Substitutions in a minibinder against a DUF6843 domain-containing protein

Target, a DUF6843 domain-containing protein from Chromatiaceae: MTTTFTLPNFKSILLCSFASALLSYSLTACSDPVQQREAEHYILPANYVGAFYVIFDQASGEPLQYQHDARQYQIPANGVLLTQAKISEGAIAADKLRFFRQNAPEQLTEITSRWLTSIDTEQAYQDNTTYIFGGGPGVYSSSELKCDIHFRGFHIGTKSQILDEVNHFDIESFIRQNKLNCD

Starting minibinder, 73 residues: MSRLVDAEIDEDNRLYLEIENYDEDTGDETTFKIYIADFDIDSSKDLKLIVRQYTDDEEVYDEAKEVLKEAVK

This is the structural model for those sequences.
Amino acid sequence: MTTTFTLPNFKSILLCSFASALLSYSLTACSDPVQQREAEHYILPANYVGAFYVIFDQASGEPLQYQHDARQYQIPANGVLLTQAKISEGAIAADKLRFFRQNAPEQLTEITSRWLTSIDTEQAYQDNTTYIFGGGPGVYSSSELKCDIHFRGFHIGTKSQILDEVNHFDIESFIRQNKLNCD
Amino acid sequence: MSRLVDAEIDEDNRLYLEIENYDEDTGDETTFKIYIADFDIDSSKDLKLIVRQYTDDEEVYDEAKEVLKEAVK
Repeated sequence: MTTTFTLPNFKSILLCSFASALLSYSLTACSDPVQQREAEHYILPANYVGAFYVIFDQASGEPLQYQHDARQYQIPANGVLLTQAKISEGAIAADKLRFFRQNAPEQLTEITSRWLTSIDTEQAYQDNTTYIFGGGPGVYSSSELKCDIHFRGFHIGTKSQILDEVNHFDIESFIRQNKLNCD
Repeated sequence: MSRLVDAEIDEDNRLYLEIENYDEDTGDETTFKIYIADFDIDSSKDLKLIVRQYTDDEEVYDEAKEVLKEAVK
């Protein structure tokens, strides 16, 4: 990920080292375009519905795996992947962020419907369509922890399934019960 | 018990929420700092879904909704 004034083929000076007294510093902290994070593939169990999470920087978690130049996040049946990987920050193109349900070892069904627009009106969403929501970064802090726990949280399901109390997941209780820690 | 400590729209047009939870039985105080990358403030159901992951307190959702409406202006 080399950003030496070359990202989008623009001259270097507009990137970061303008010298001098450049008030564009207050206009941009750096003239760089938003950094793009690497591709991510989330593999969910068959028929999984509800919240799912990736919790980063966990020494006992799964090592980071790659396939097809993308991070592979295999979500376990309980919905929480612990990984040794560090969270990756930055923007990600829509075609680089992909979600699948795994019906069998070699049988994936891609979930392409996202809740990324104003489709929350009754006439905008389809009752039996499975959607993906969320994916922003999160941080959990506690006075008992030596450092923060970084995660990304999502939901998968139809709108009615996501709203159903039976599919509620309490991530704080999970962190506490599993004694997740940063040291 | 929960409290909305902060809510704002950041430079990347993401909704940031800081939610503090307090366990009355243990006295533990915990905090979630979350960024919602794809917000649509006209969609109150989406905000409620996300907030429920971090608190059951309906007042926190109501406060976040009001702050979001003000911040988008």

The binder's third strand pairs with a target strand along P137, V139 and S141, beside target Y140, F151 and I171. Its first helix faces target W115, H155, I162 and E165. All structures and binding outcomes here are computed, and none has been measured. Each mutant is made from, and compared with, the best design so far.

If I introduce R52K, does binding go down?

Prediction: Yes, it drops sharply. Binder R52, on the first helix, forms a salt bridge with target E165. Lysine keeps the positive charge, yet the mutant cannot be placed reliably on the target, so the contacts do not explain the loss. The starting design stays.

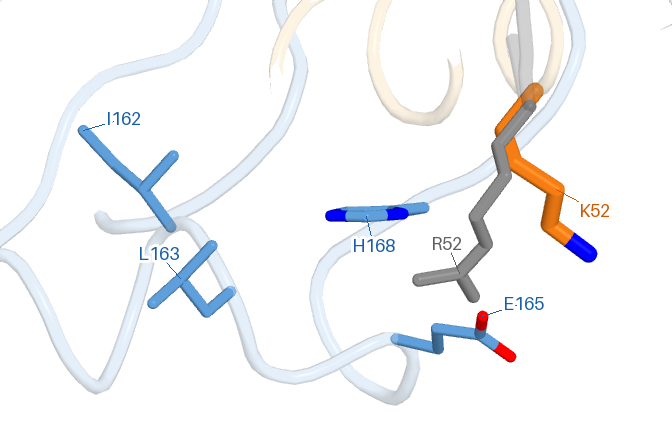
R52K near target I162, L163, E165 and H168, with the old side chain gray, the new one orange and target residues blue. In every panel, a dashed line is a polar contact in that particular model; only those that persist from model to model count as bonds in the text.

Does F32L+Y54F make this binder stickier to the target?

Prediction: No, far less sticky. Binder F32, on the third strand, rests against target Y140, F151, I171 and E172, while Y54 on the helix also meets target F151 and I171. The mutant gives up a ring and a hydroxyl, and no dependable complex emerges. Either loss could be responsible, and neither substitution is kept.

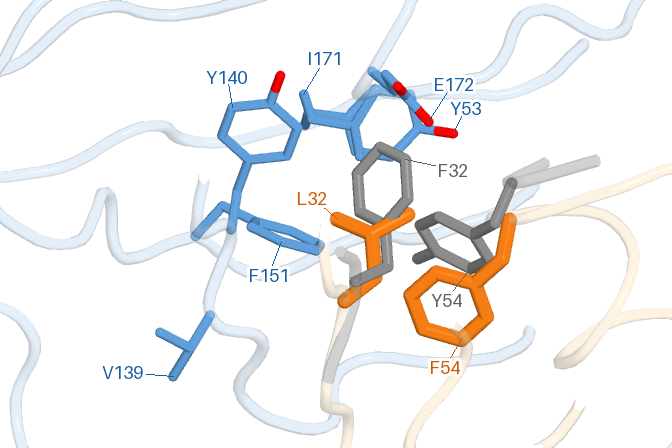
F32L+Y54F among target Y53, Y140, F151, I171 and E172.

How would T31S+I34A change the interaction with the target?

Prediction: It would weaken it. Binder S31 preserves the backbone hydrogen bond to target S141. Further along the strand, however, A34 loses isoleucine's contact with target F151 and only grazes target P137 and G138. Despite some new contacts elsewhere, thinner hydrophobic packing is a plausible cause, though the pair is not separated. Both are discarded.

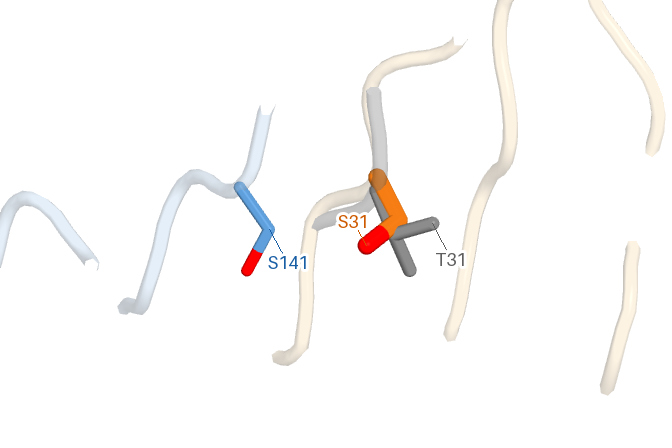
T31S beside target S141, with the old binder laid onto the new pose.

Can F32M be regarded as beneficial for engagement of the target?

Prediction: No, it is highly detrimental. Changing binder F32 alone is enough to leave no credible bound structure. Methionine is hydrophobic but flexible, which suggests that the surface around target Y140 and F151 prefers a flat, rigid ring. F32 stays.

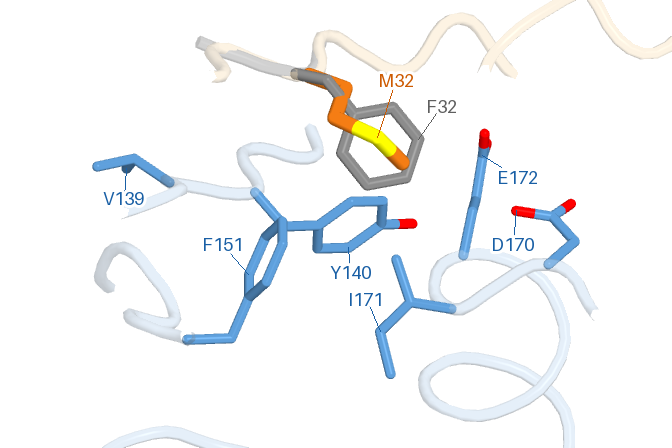
F32M among target Y140, F151, I171 and E172.

Is the effect of F32N+D40S+D56R on affinity positive, negative, or null?

Prediction: Strongly negative. In the binder's loops, D40 originally hydrogen-bonds to the backbone of target S118, and D56 has no consistent partner. The mutant's placement is too uncertain to read contacts from. Replacing the F32 ring with a small polar amide is the likeliest cause, although the loop changes may contribute. None is kept.

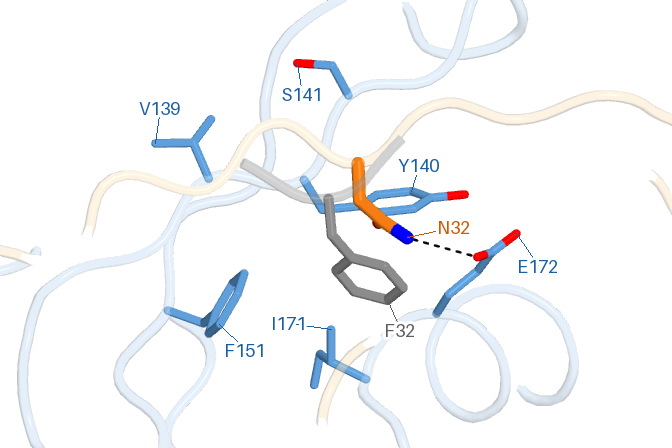
F32N among target Y140, F151, I171 and E172.

What is the binding outcome of D28F+K45E?

Prediction: Improved binding. On the binder's strand, D28 holds a negative charge close to target E144, whereas F28 lies against that residue without the repulsion. On the helix, K45 has no lasting contact, while E45 leans on target L163. Charge relief and added packing may both help. This mutant becomes the best design so far.

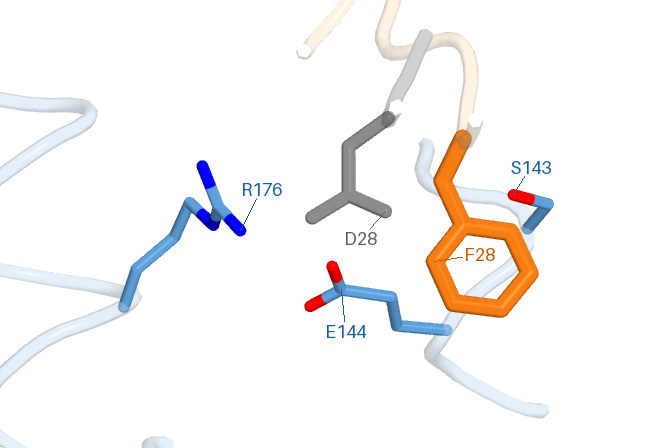
D28F near target S143, E144 and R176.

If I introduce A37Y+Q53D, does binding go down?

Prediction: No, it goes up. Binder Y37 reaches from the strand to cover target G136 and P137, where alanine makes no steady contact. Glycine and proline offer a shallow surface that can suit a ring. On the helix, D53 trades glutamine's packing against target H155 for hydrogen bonds to target Y53 and H155. The credit cannot be divided, and both are carried forward.

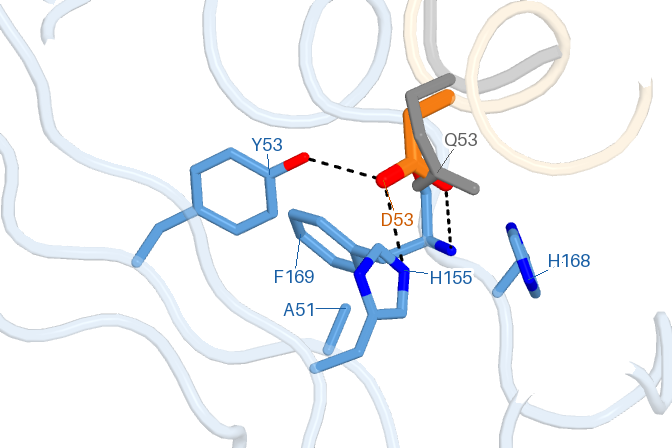
Q53D near target Y53, H155, H168 and F169.

Does D46L make this binder stickier to the target?

Prediction: Yes, stickier. Binder D46, on the helix, touches target W115, and L46 reaches both W115 and F133. A nonpolar side chain probably suits these aromatic neighbours better than a carboxylate, which is costly to bury. L46 is kept, even though binder Y37 loses contact with target G136 and binder D53 loses its bond to target Y53.

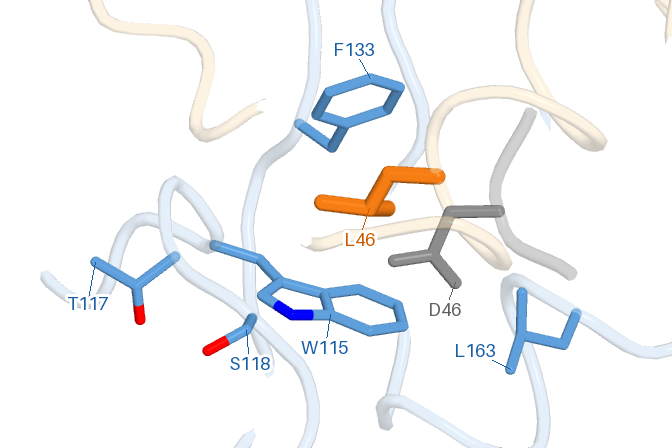
D46L near target W115, F133 and L163.

How would F32E+Y35F+E45K change the interaction with the target?

Prediction: It would weaken it greatly. The mutant puts a charge at binder position 32, removes the hydroxyl from the ring over target P137, and restores lysine near target L163. No trustworthy complex results. Glutamate facing hydrophobic residues and target E172 is the main suspect, in line with the other F32 replacements. All three are dropped.

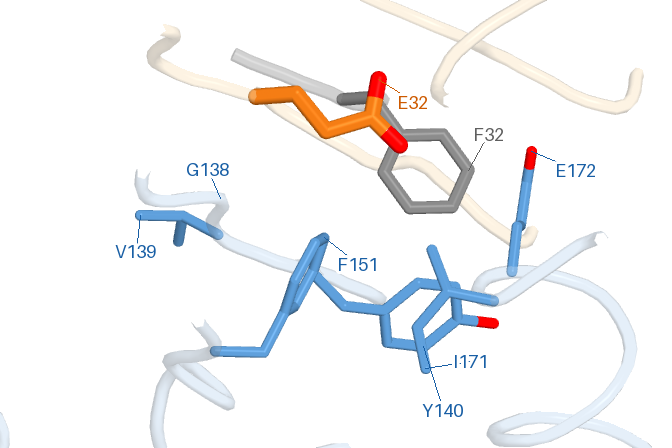
F32E among target Y140, F151, I171 and E172.

Can F28D+L46D+L49D be regarded as beneficial for engagement of the target?

Prediction: No, it is detrimental. Binder D28 gains a salt bridge to target R176 but again sits near the like charge of target E144. On the helix, both aspartates lose the leucines' contact with target F133. D46 hydrogen-bonds to target W115, and D49 shifts from target H155 to I162. The new polar bonds apparently do not repay the lost packing, and the mutant is set aside.

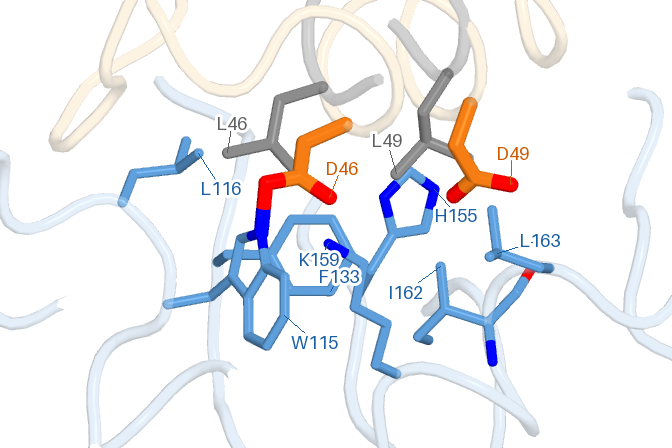
L46D+L49D near target W115, F133, H155 and I162.

Is the effect of K33I+R52M on affinity positive, negative, or null?

Prediction: Essentially null. Binder position 33 bonds to target V139 through its backbone, which isoleucine does equally well. M52 gives up arginine's links to target E165 and H168, while binder L49 picks up a contact with H168. The salt bridge thus seems dispensable in this setting, leaving the R52K result unexplained. The best design so far is unchanged.

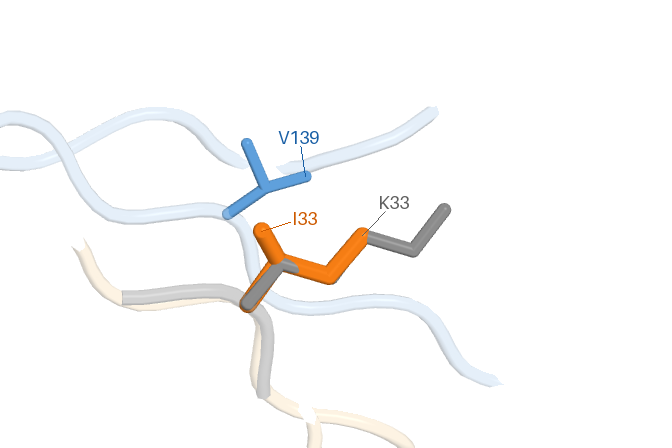
K33I beside target V139.

How would you characterise the binding outcome of K33E+L49S?

Prediction: Impaired binding. Binder E33 retains the backbone bond to target V139. On the helix, L49 sits against target F133 and H155, which the small, polar serine scarcely reaches. That lost packing is a likely cause, though the charge reversal at position 33 cannot be excluded. Neither is kept.

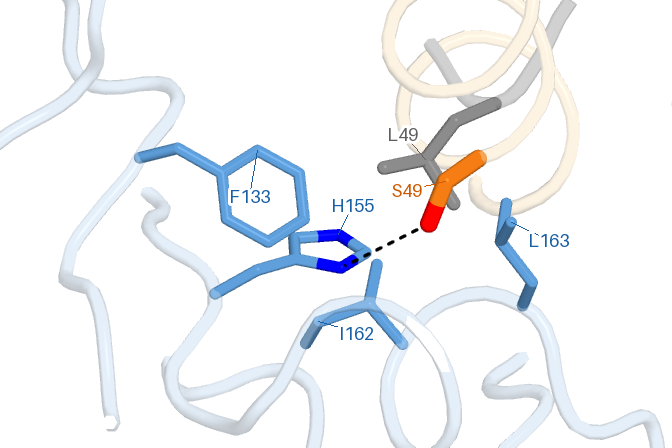
L49S near target F133, H155, I162 and L163.

If I introduce T30S+I34V+D53Q, does binding go down?

Prediction: No, it goes up. Binder S30 keeps threonine's contacts with target Y140, S142 and E172. V34 holds on to target F151 and adds G138. The restored Q53 hydrogen-bonds to target Y53 and rests on H155. Binder F28 also spreads onto target S142, E172 and R176, while binder N21 and D23 lose polar links there. The strand may be seating more snugly, but no single substitution can be credited. All three are carried forward.

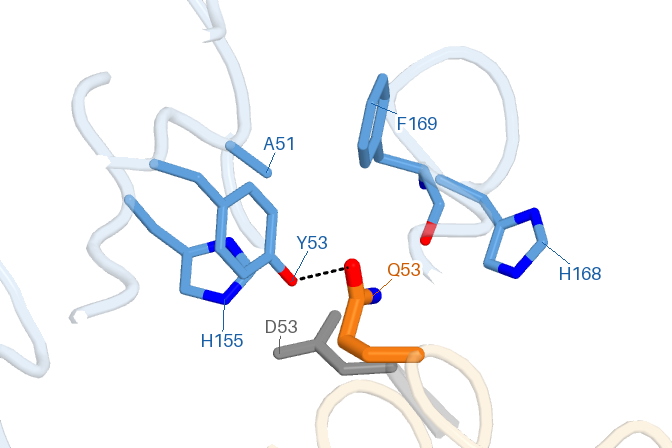
D53Q near target Y53, H155, H168 and F169.

Does Y37F make this binder stickier to the target?

Prediction: No, about equally sticky. Binder F37 still covers target G136 and P137, losing only tyrosine's contact with G135. The hydroxyl appears to add little, and Y37 stays.

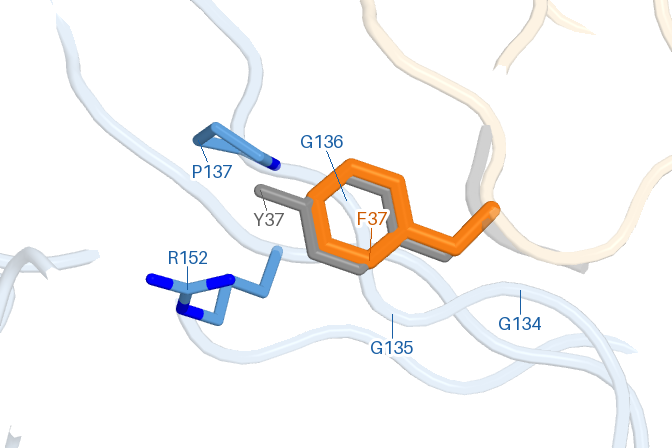
Y37F beside target G135, G136 and P137.

How would Y37R+R52A+Q53L change the interaction with the target?

Prediction: It would weaken it. Binder R37 only skims the glycine stretch on which tyrosine lies. A52 loses target E165 and H168, and L53 cannot make glutamine's hydrogen bond to target Y53. Because R52M is tolerated alongside K33I, positions 37 and 53 seem the likelier causes, although neither is isolated. The mutant is discarded.

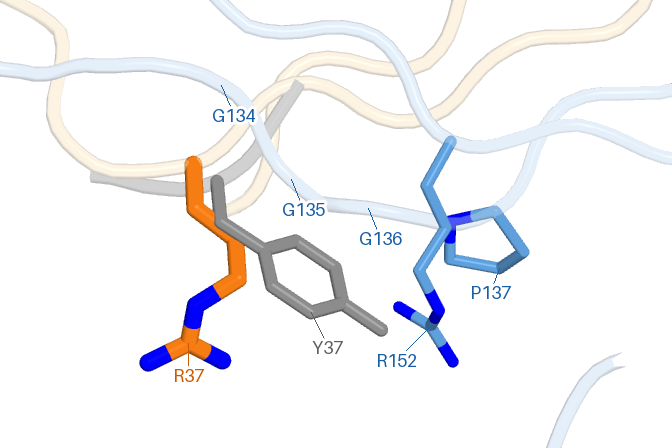
Y37R near target G134, G135, G136, P137 and R152.

Can Y35F be regarded as beneficial for engagement of the target?

Prediction: No, it is inconsequential. At this position on the binder's strand, either ring lies over target G136 and P137, and the backbone bond to P137 persists. Neither interaction appears to need the hydroxyl. Y35 is retained.

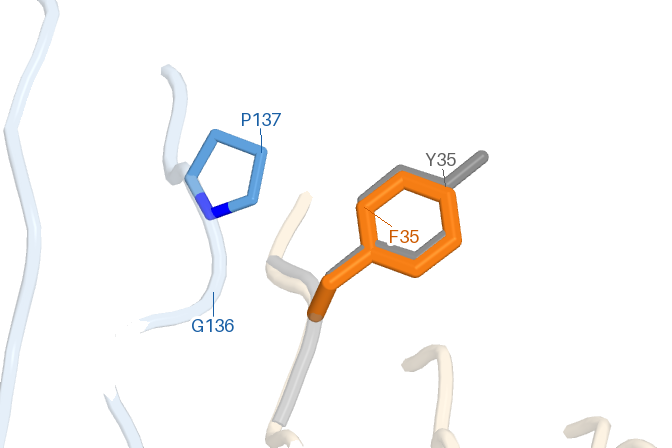
Y35F beside target G136 and P137.

Is the effect of L49V on affinity positive, negative, or null?

Prediction: Roughly null. Binder V49 keeps contact with target H155 and exchanges target I162 for L163. Taken with the aspartate and serine mutants, this suggests that nonpolar character matters more than exact size at this helix position. L49 stays.

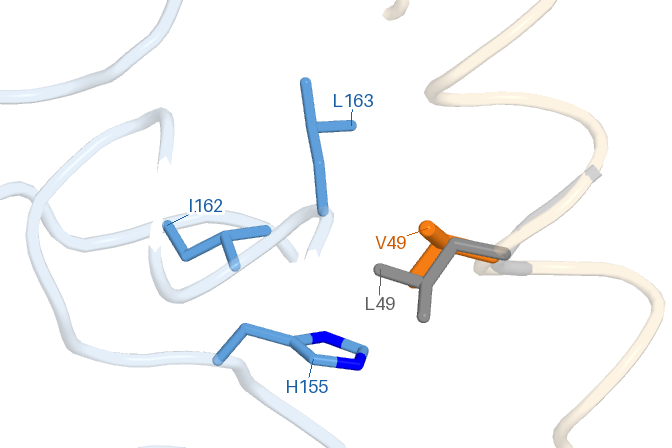
L49V near target H155, I162 and L163.

The best design overall carries D28F+T30S+I34V+A37Y+K45E+D46L. It has a confidently modelled interface and is predicted to bind far better than the starting design.

Final sequence: MSRLVDAEIDEDNRLYLEIENYDEDTGFESTFKVYIYDFDIDSSELLKLIVRQYTDDEEVYDEAKEVLKEAVK

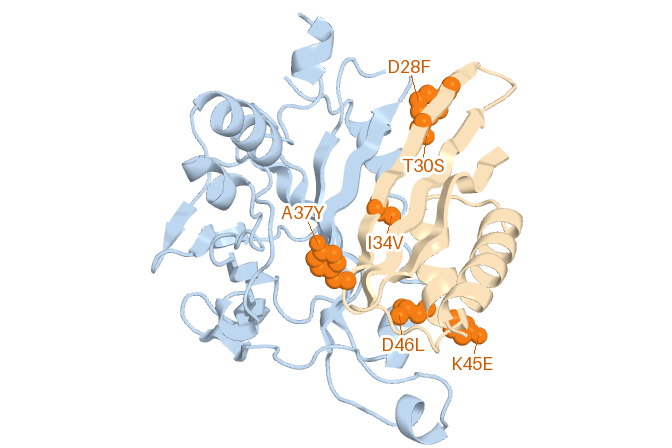
The final complex, with the target pale blue, the binder pale orange and side chains that differ from the start as orange spheres.

Against this target, the predictions favor a binder strand paired through its backbone at positions 29, 31, 33 and 35, with phenylalanine at 32 against target Y140, F151 and I171. The preferred designs also have a ring at binder position 28 near target E144, a branched hydrophobic residue at 34, and tyrosine or phenylalanine at 35 and 37 over target G136 and P137. The evidence for adding rings at 28 and 37, and for the choice at 34, comes from combined substitutions.

On the binder's helix, the predictions favor leucine at 46 against target W115 and F133, and leucine or valine at 49. Polar glutamine and aspartate at 53 each appear in improved mutants. They argue most directly against replacing F32 or putting lysine at 52, and more tentatively against aspartate at 28, alanine at 34, and small polar or charged side chains on the helix's hydrophobic face.